# Notebook: a small binder against a sulfur carrier protein

A phenylalanine sits in the open on a strand of this target, with an arginine close by: a greasy ring beside a positive charge. The target is the molybdopterin synthase sulfur carrier subunit from Actinomycetes, a small protein that supplies sulfur for making the molybdenum cofactor.

Target sequence: MAAPAVTVRYFAGARAAAGVDTETRTAGTLAELVEQVVAAHGERLERVLTACSFLVDGTQTRDRSLKLQPGVVVDVLPPFAGG

The binder is a 75-residue miniprotein, and the notebook opens with this version.

Starting binder sequence: MKLLDMDVEVDKEQGRVTFQFQFEEDGKEIAMVLDTDLNGKPSLAAFKNLSKKLRKKALKNAKKIAEEWVRKNLQ

This is the structural model for those sequences.
């Protein structure tokens, strides 16, 4: 089946590296999404992402295998203090 | 709602300011990020593990603090 459409929002250094605030991608898992945005935006974003936090509809996750539901919002944030 | 910490990053090249806020409300720690332009006009906000009710309150507080900060530091 077709992978779901998701919204990616970039903040701070991730926004600078990606060159956009918000975009739509079609990805079934967080890992797939990360692969797509790195391919689209390049090595600078790849490096920035190693330090970023990911929120999937507001819930922080480090699980790249996480399955994404249609219409979710993925936020790419600078790291927060305390984890 | 009490402000516990604020970190501000100014990107003059892109015309954006990013605020990382930590608040406290009723013993709960609240973390959020707010983007504004160089005049303090908000654009995007993200909330870590926060209910819709608290998001609205946190956003209201964050906007006020961000506007004041920009006025004092960038104008």

The phenylalanine is target F11 and the arginine is target R15. In the starting model, binder V33, D35, L44 and A46 all rest against F11, and D35 also forms a salt bridge with R15. Binder R16 pairs with target D21 but lies near the like charge of R15. Elsewhere, binder Q20 and A31 meet the target's tail around P78 and F80, while K48 and N49 hydrogen-bond to the loop at G58 and Q60.

The structures and binding effects here are all computed, not measured. Each round edits the best design so far, and an edit is carried forward only if predicted binding improves.

## Round 1: A46V

This edit enlarges a small side chain on binder strand 4. Binding to the target under A46V is predicted to be impaired, so A46 stays. The alanine lies against target F11, D75 and L77; the valine keeps F11 and D75 but loses L77. Next door, the backbone hydrogen bond from A45 to target R9 also disappears, though Q20 gains contact with F80. The likely reason is size: there seems to be little spare room here.

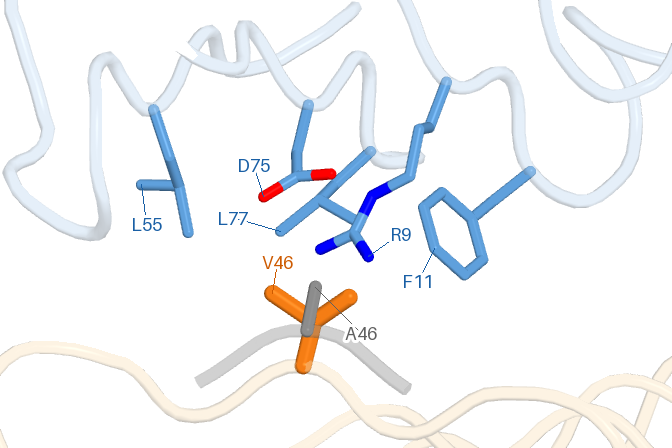
A46V, with the old side chain in gray, the new one in orange and target residues, including F11, D75 and L77, in blue. Only one of the repeated predictions is pictured each time, with dashes for its possible hydrogen bonds; the text follows the consensus of the predictions, so the two can differ.

## Round 2: A31S

A31, on binder strand 3, becomes a slightly larger, polar serine. With A31S applied, binding to the target is presumably maintained at about the same level, and the best design so far keeps its alanine. Both side chains lie against target F80. The two residues are close in size, which may be why the swap matters so little.

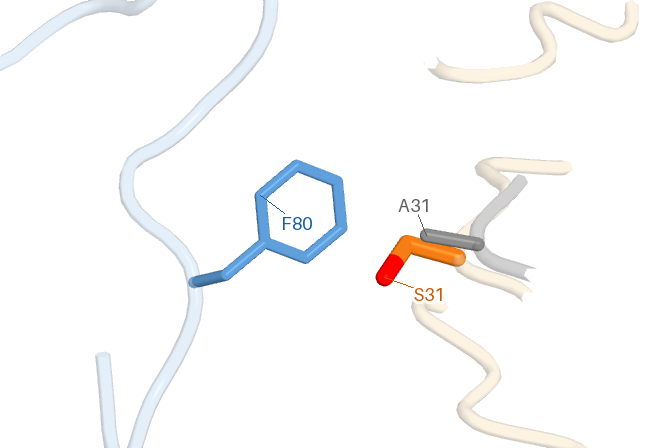
A31S beside target F80.

## Round 3: E9L, Q20E and F47L

Three strand residues change together. Under E9L, Q20E and F47L, binding to the target is predicted to be far worse, and none is kept. Before the edits, Q20 rests on target P78 and hydrogen-bonds to the backbone of P79; E9 only grazes A12, and F47 lies at the edge of L55 and G58. The edited complex has no trustworthy predicted pose, so its new contacts cannot be read and the blame cannot be divided.

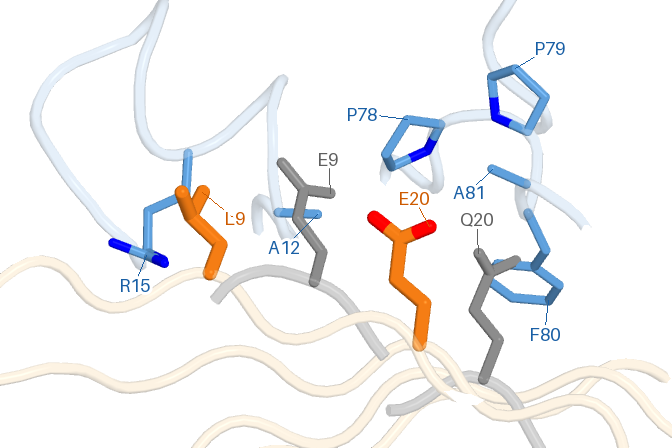
Q20E and E9L, with target residues including A12, P78 and P79.

## Round 4: L44R

A greasy strand 4 residue becomes long and positively charged. The binder bearing L44R is predicted to engage the target more tightly than the best design so far does, so R44 is carried forward. L44 sits on target R9 and F11. R44 still covers F11, reaches D21, and hydrogen-bonds to the backbone of Y10 and D21. It also comes near the like charge of R15, and Q14 loses its contacts with R15 and A16, while Q20 gains F80. The new polar contacts probably outweigh those costs.

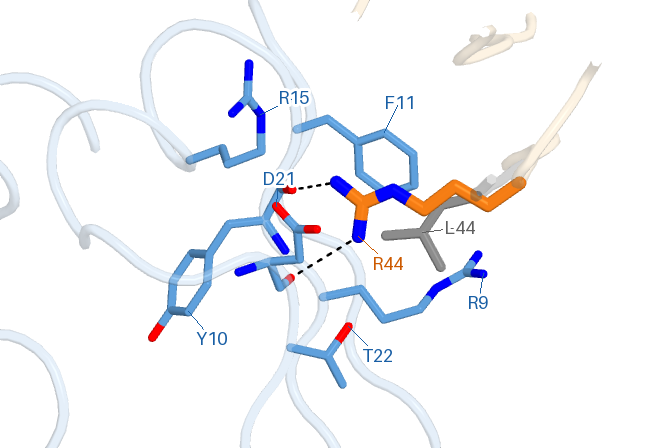
L44R, with target residues including Y10, F11, R15 and D21.

## Round 5: L59F

This edit puts an aromatic ring on the binder's helix. L59F has no clear predicted effect on binding, and L59 stays. Neither side chain has a lasting contact with the target, which fits the flat result.

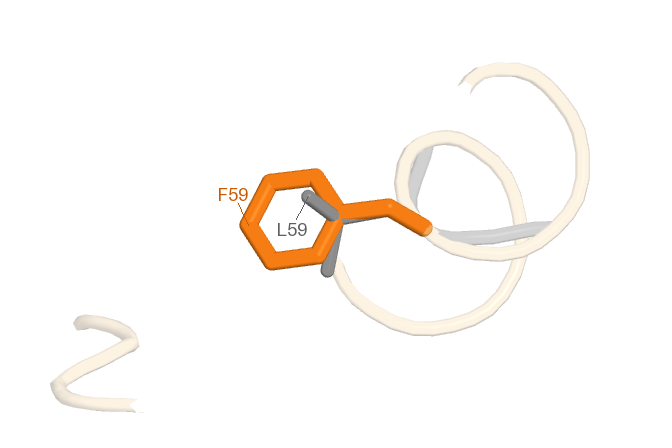
L59F, with no target residue close enough to be drawn.

## Round 6: M32V and F47I

Two bulky side chains, on strands 3 and 4, become branched and smaller. With M32V and F47I in place, the binder appears to underperform the best design so far in the prediction, and both edits are dropped. M32 loses its light touch on target F80, while residue 47 stays at the fringe of L55 and G58. Q20 also loses F80, and N49 trades its hydrogen bond to the Q60 backbone for contact with G58. Those losses may explain the decline, but the two edits cannot be separated.

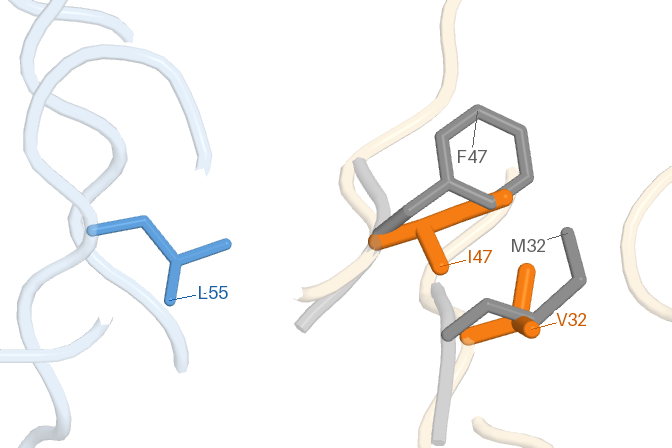
F47I and M32V, with target L55.

## Round 7: D11E and R16Q

One edit lengthens an acid on strand 1; the other removes a positive charge on strand 2. Binding to the target under D11E and R16Q is predicted to be preserved, roughly unchanged, and neither edit is adopted. Q16 gives up the salt bridge with target D21 but hydrogen-bonds to R15, no longer placing a like charge beside it. E11 gains a salt bridge with R15, where D11 had no lasting contact. These gains and losses may simply balance.

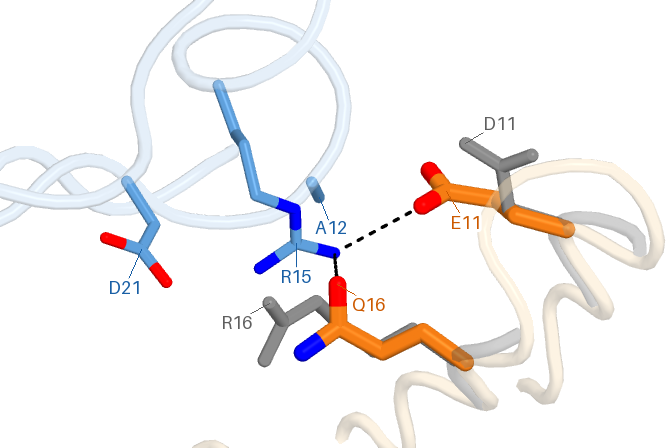
R16Q and D11E, with target residues A12, R15 and D21.

## Round 8: D35N and R44D

Here one acid loses its charge and the arginine from round 4 becomes an acid. With D35N and R44D applied, binding to the target is presumably much reduced, so D35 and R44 remain. D35 lies against target F11, while R44 covers F11 and D21 and hydrogen-bonds to the backbone of Y10 and D21. The edited pose is not reliable enough to show what replaces this. An acid at 44 would face D21 with a like charge, a plausible part of the problem.

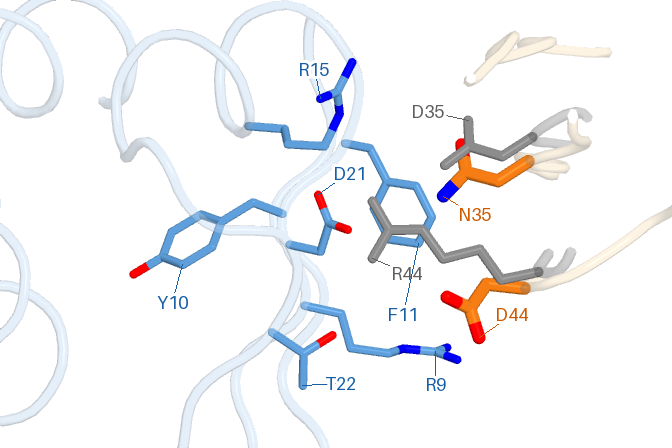
R44D and D35N, with target residues including Y10, F11, R15 and D21.

## Round 9: R16K, M32V and K48S

These edits touch strand 2, strand 3 and a loop. Under R16K, M32V and K48S, binding to the target is predicted to be far worse, and all three are dropped. K16 keeps contact with R15 and the salt bridge with D21, and V32 still brushes F80. The clearer change is in the loop: K48 contacts and hydrogen-bonds to target Q60, whereas S48 only skims G58. N49 also loses its hydrogen bond to the Q60 backbone. The shorter serine may be one cause, though the edits arrive together.

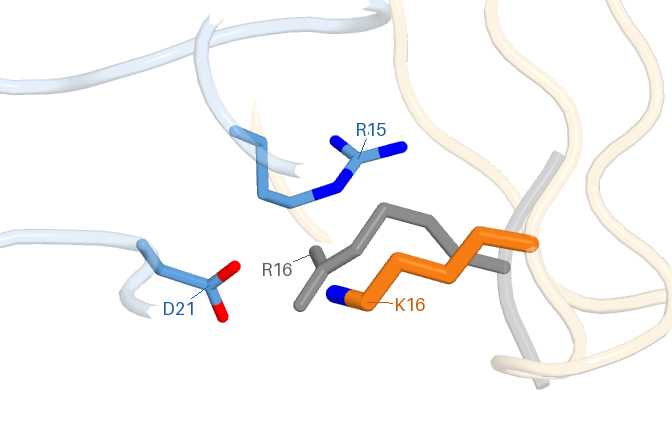
R16K, with target residues R15 and D21.

## Round 10: A46Q and F47R

Two neighbors on strand 4 become larger or charged. The binder bearing A46Q and F47R is predicted to engage the target far less tightly than the best design so far does, so A46 and F47 stay. A46 sits against target F11, D75 and L77, with F47 at the margin of L55 and G58. The edited pose is too uncertain to read. Glutamine brings both bulk and polarity to a snug, partly greasy spot, which may contribute.

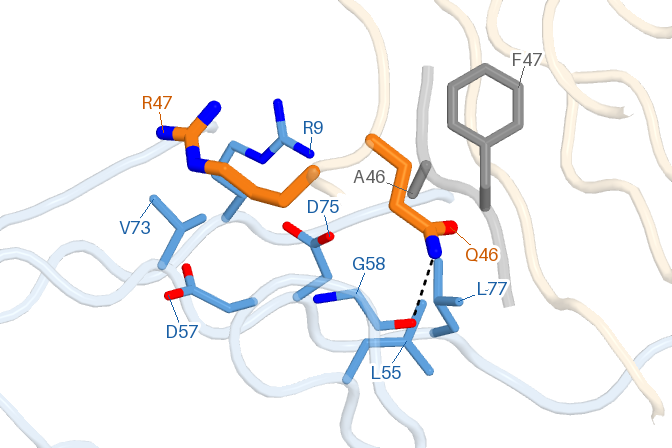
A46Q and F47R, with target residues including L55, G58, D75 and L77.

## Round 11: R16Y, D35S and A46F

This set changes three contact positions on three strands. R16Y, D35S and A46F together are predicted to weaken binding severely, and none is carried forward. At stake are the R16 salt bridge with target D21, D35's contact with F11, and A46's fit against F11, D75 and L77. No dependable pose emerges for the edited binder. The much larger ring at 46 is a possible contributor, but no edit is isolated.

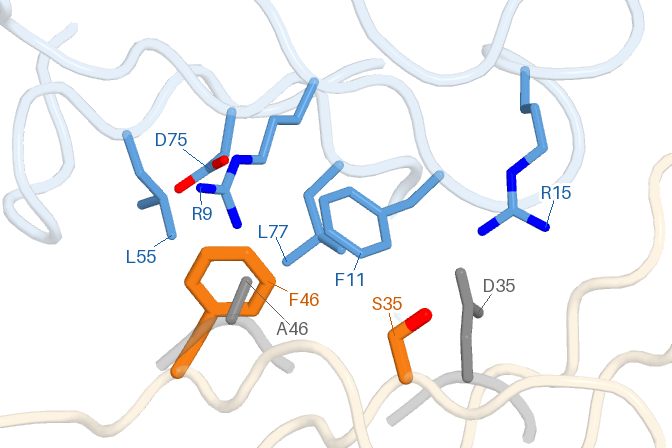
A46F and D35S, with target residues including F11, R15, D75 and L77.

## Round 12: D7K, A31S and A58V

The edits fall on strand 1, strand 3 and the helix. With D7K, A31S and A58V in place, the binder appears to outbind the best design so far in the prediction, and all three are carried forward. Residues 7 and 58 have no lasting target contact before or after, and S31 loses the touch on F80 that A31 had. K48 gains contact with target L55. These contacts do not really explain the gain, which belongs to the set.

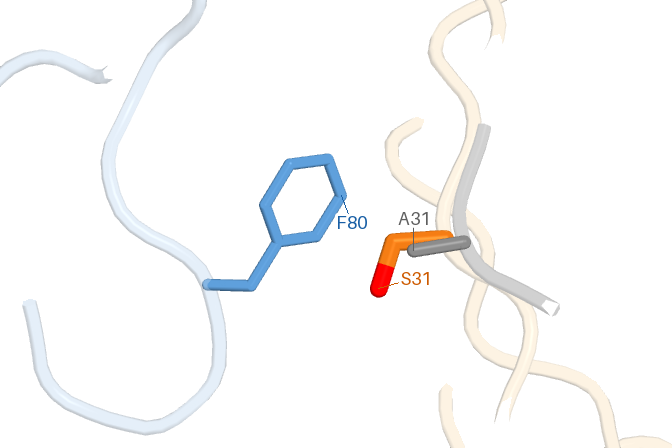
A31S beside target F80.

## Round 13: R44W and K48A

A broad aromatic replaces R44, and a small residue replaces the loop lysine. Binding to the target under R44W and K48A is predicted to be severely impaired, so R44 and K48 stay. W44 touches target R9, F11, D21 and T22, but the hydrogen bonds to the Y10 and D21 backbone are gone. A48 swaps L55 and Q60 for F80, which Q20 loses, while T18 gains A12. The lost polar contacts probably matter more than the added surface.

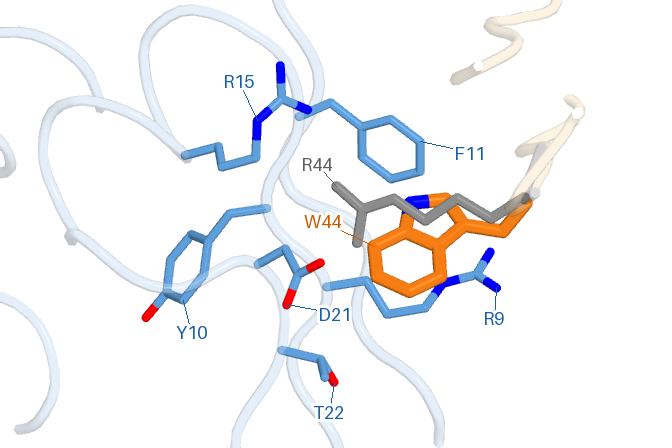
R44W, with target residues including R9, Y10, F11 and D21.

## Round 14: S31A, R44T and K48E

One edit restores an earlier alanine; the others shorten R44 and reverse the charge of K48. With S31A, R44T and K48E applied, binding to the target is presumably far lower, and the set is rejected. T44 meets target R9 and F11 but loses D21 and both backbone hydrogen bonds, probably because it is too short. E48 keeps only a faint contact with L55 and G58. Residue 31 has no lasting contact either way. N49 also loses its bond to the Q60 backbone, though it gains G58, and T18 gains A12.

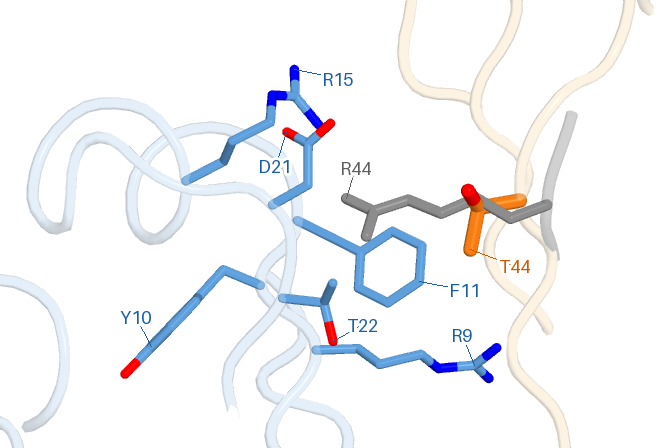
R44T, with target residues including R9, Y10, F11 and D21.

## Round 15: A45L and R55E

A strand 4 alanine grows, and a helix arginine becomes an acid. Under A45L and R55E, binding to the target is predicted to be far worse, and neither edit is kept. The backbone hydrogen bond from residue 45 to target R9 survives. R55 lies loosely near D57 and G58, and E55 loses even that. Such small changes in contact do not account for so large a drop.

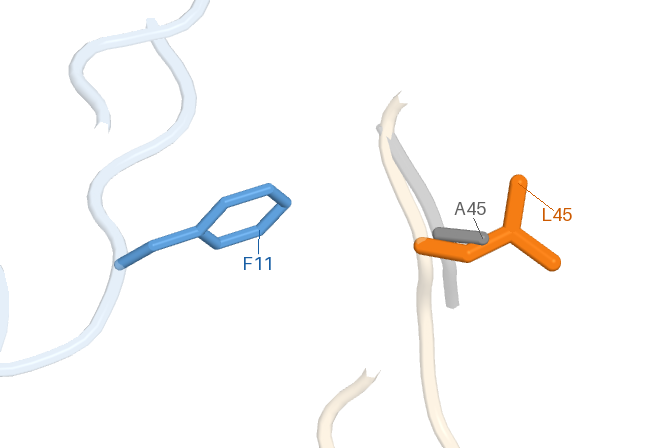
A45L, with target F11.

## Round 16: D5A and S43V

Two polar residues, on strands 1 and 4, become nonpolar. The binder bearing D5A and S43V is predicted to engage the target more tightly than the best design so far does, so both are carried forward. D5 has no lasting contact, whereas A5 rests on target F80. Residue 43 touches nothing before or after, and D11 gains a salt bridge with R15. A small nonpolar side chain probably suits F80 better than an acid, though S43V may also contribute.

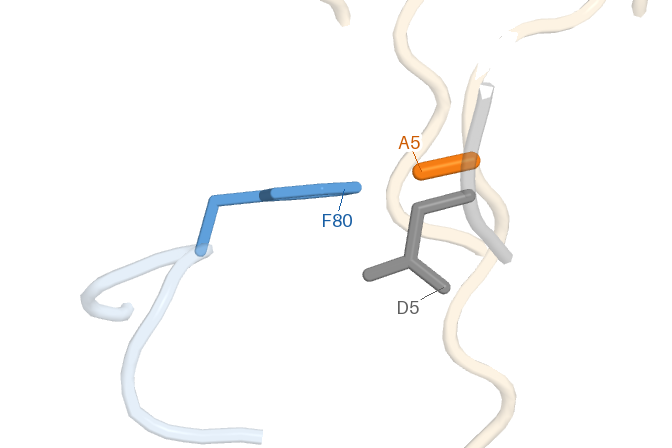
D5A beside target F80.

## Round 17: K63E

This edit reverses a charge on the helix. K63E has little or no predicted effect on binding, and K63 stays. Neither residue reaches the target. R44 is now modelled in a salt bridge with target D21, yet that brings no clear gain.

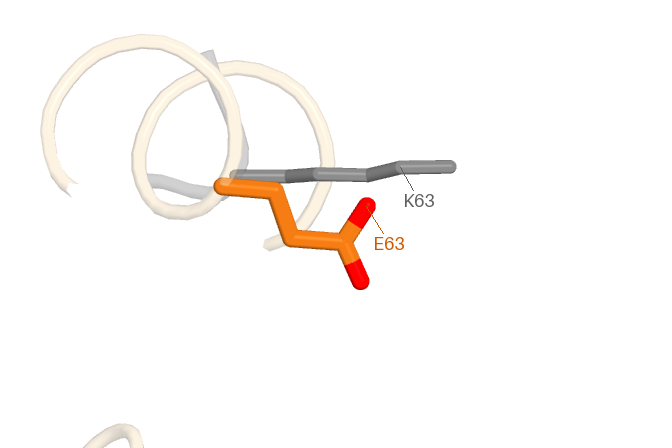
K63E, with no target residue close enough to be drawn.

## Round 18: Q22W, D35W and A46F

Three large aromatics enter strands 2, 3 and 4. With Q22W, D35W and A46F in place, the binder appears to underperform the best design so far by a wide margin in the prediction, and all three are dropped. Q22 lies on target F80, D35 on F11, and A46 on F11, D75 and L77. The edited pose cannot be trusted. Crowding is a reasonable suspicion, but it cannot be pinned to one ring.

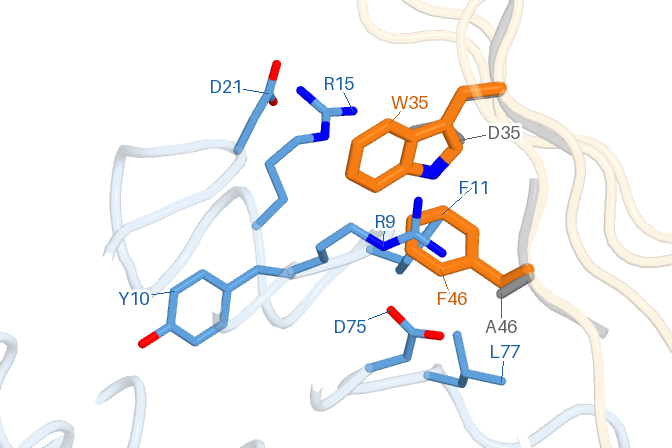
A46F and D35W laid onto the earlier design's pose, with target residues including F11, R15, D75 and L77.

## The final design

The best design overall is the one from round 16. It carries D5A, D7K, A31S, S43V, L44R and A58V, and is predicted to bind far better than the starting binder.

Final binder sequence: MKLLAMKVEVDKEQGRVTFQFQFEEDGKEISMVLDTDLNGKPVRAAFKNLSKKLRKKVLKNAKKIAEEWVRKNLQ

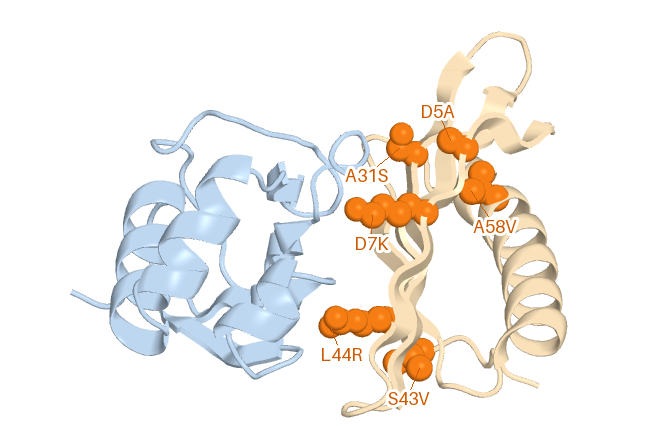
The whole final complex, with the target in pale blue, the binder in pale orange and side chains that differ from the start as orange spheres.

## What this target wants from a binder

The predictions favor a long, positively charged side chain at binder 44, one that covers target F11 while hydrogen-bonding to the backbone of Y10 and D21. Leucine does less well there, and the sets containing aspartate, tryptophan or threonine all fare much worse.

Position 46 favors a small residue against F11, D75 and L77. Valine alone weakens predicted binding; glutamine and phenylalanine appear only in failing sets. D35, also on F11, is best left as it is, since every set that changes it does badly.

Near R15 and D21, charge needs balance. An acid at 11 can pair with R15, and R16 can pair with D21, though glutamine at 16 is tolerated alongside D11E. Around F80, a small nonpolar residue at 5 looks favorable, with some credit possibly due to S43V, and residue 31 can be alanine or serine.

At the loop, lysine at 48 and N49 appear worth keeping for their contacts around L55, G58 and Q60. Serine, alanine and glutamate at 48 all occur in much weaker sets, but never alone. The main things to avoid are bulk at 46, an acid at 44 and several contact residues changed at once.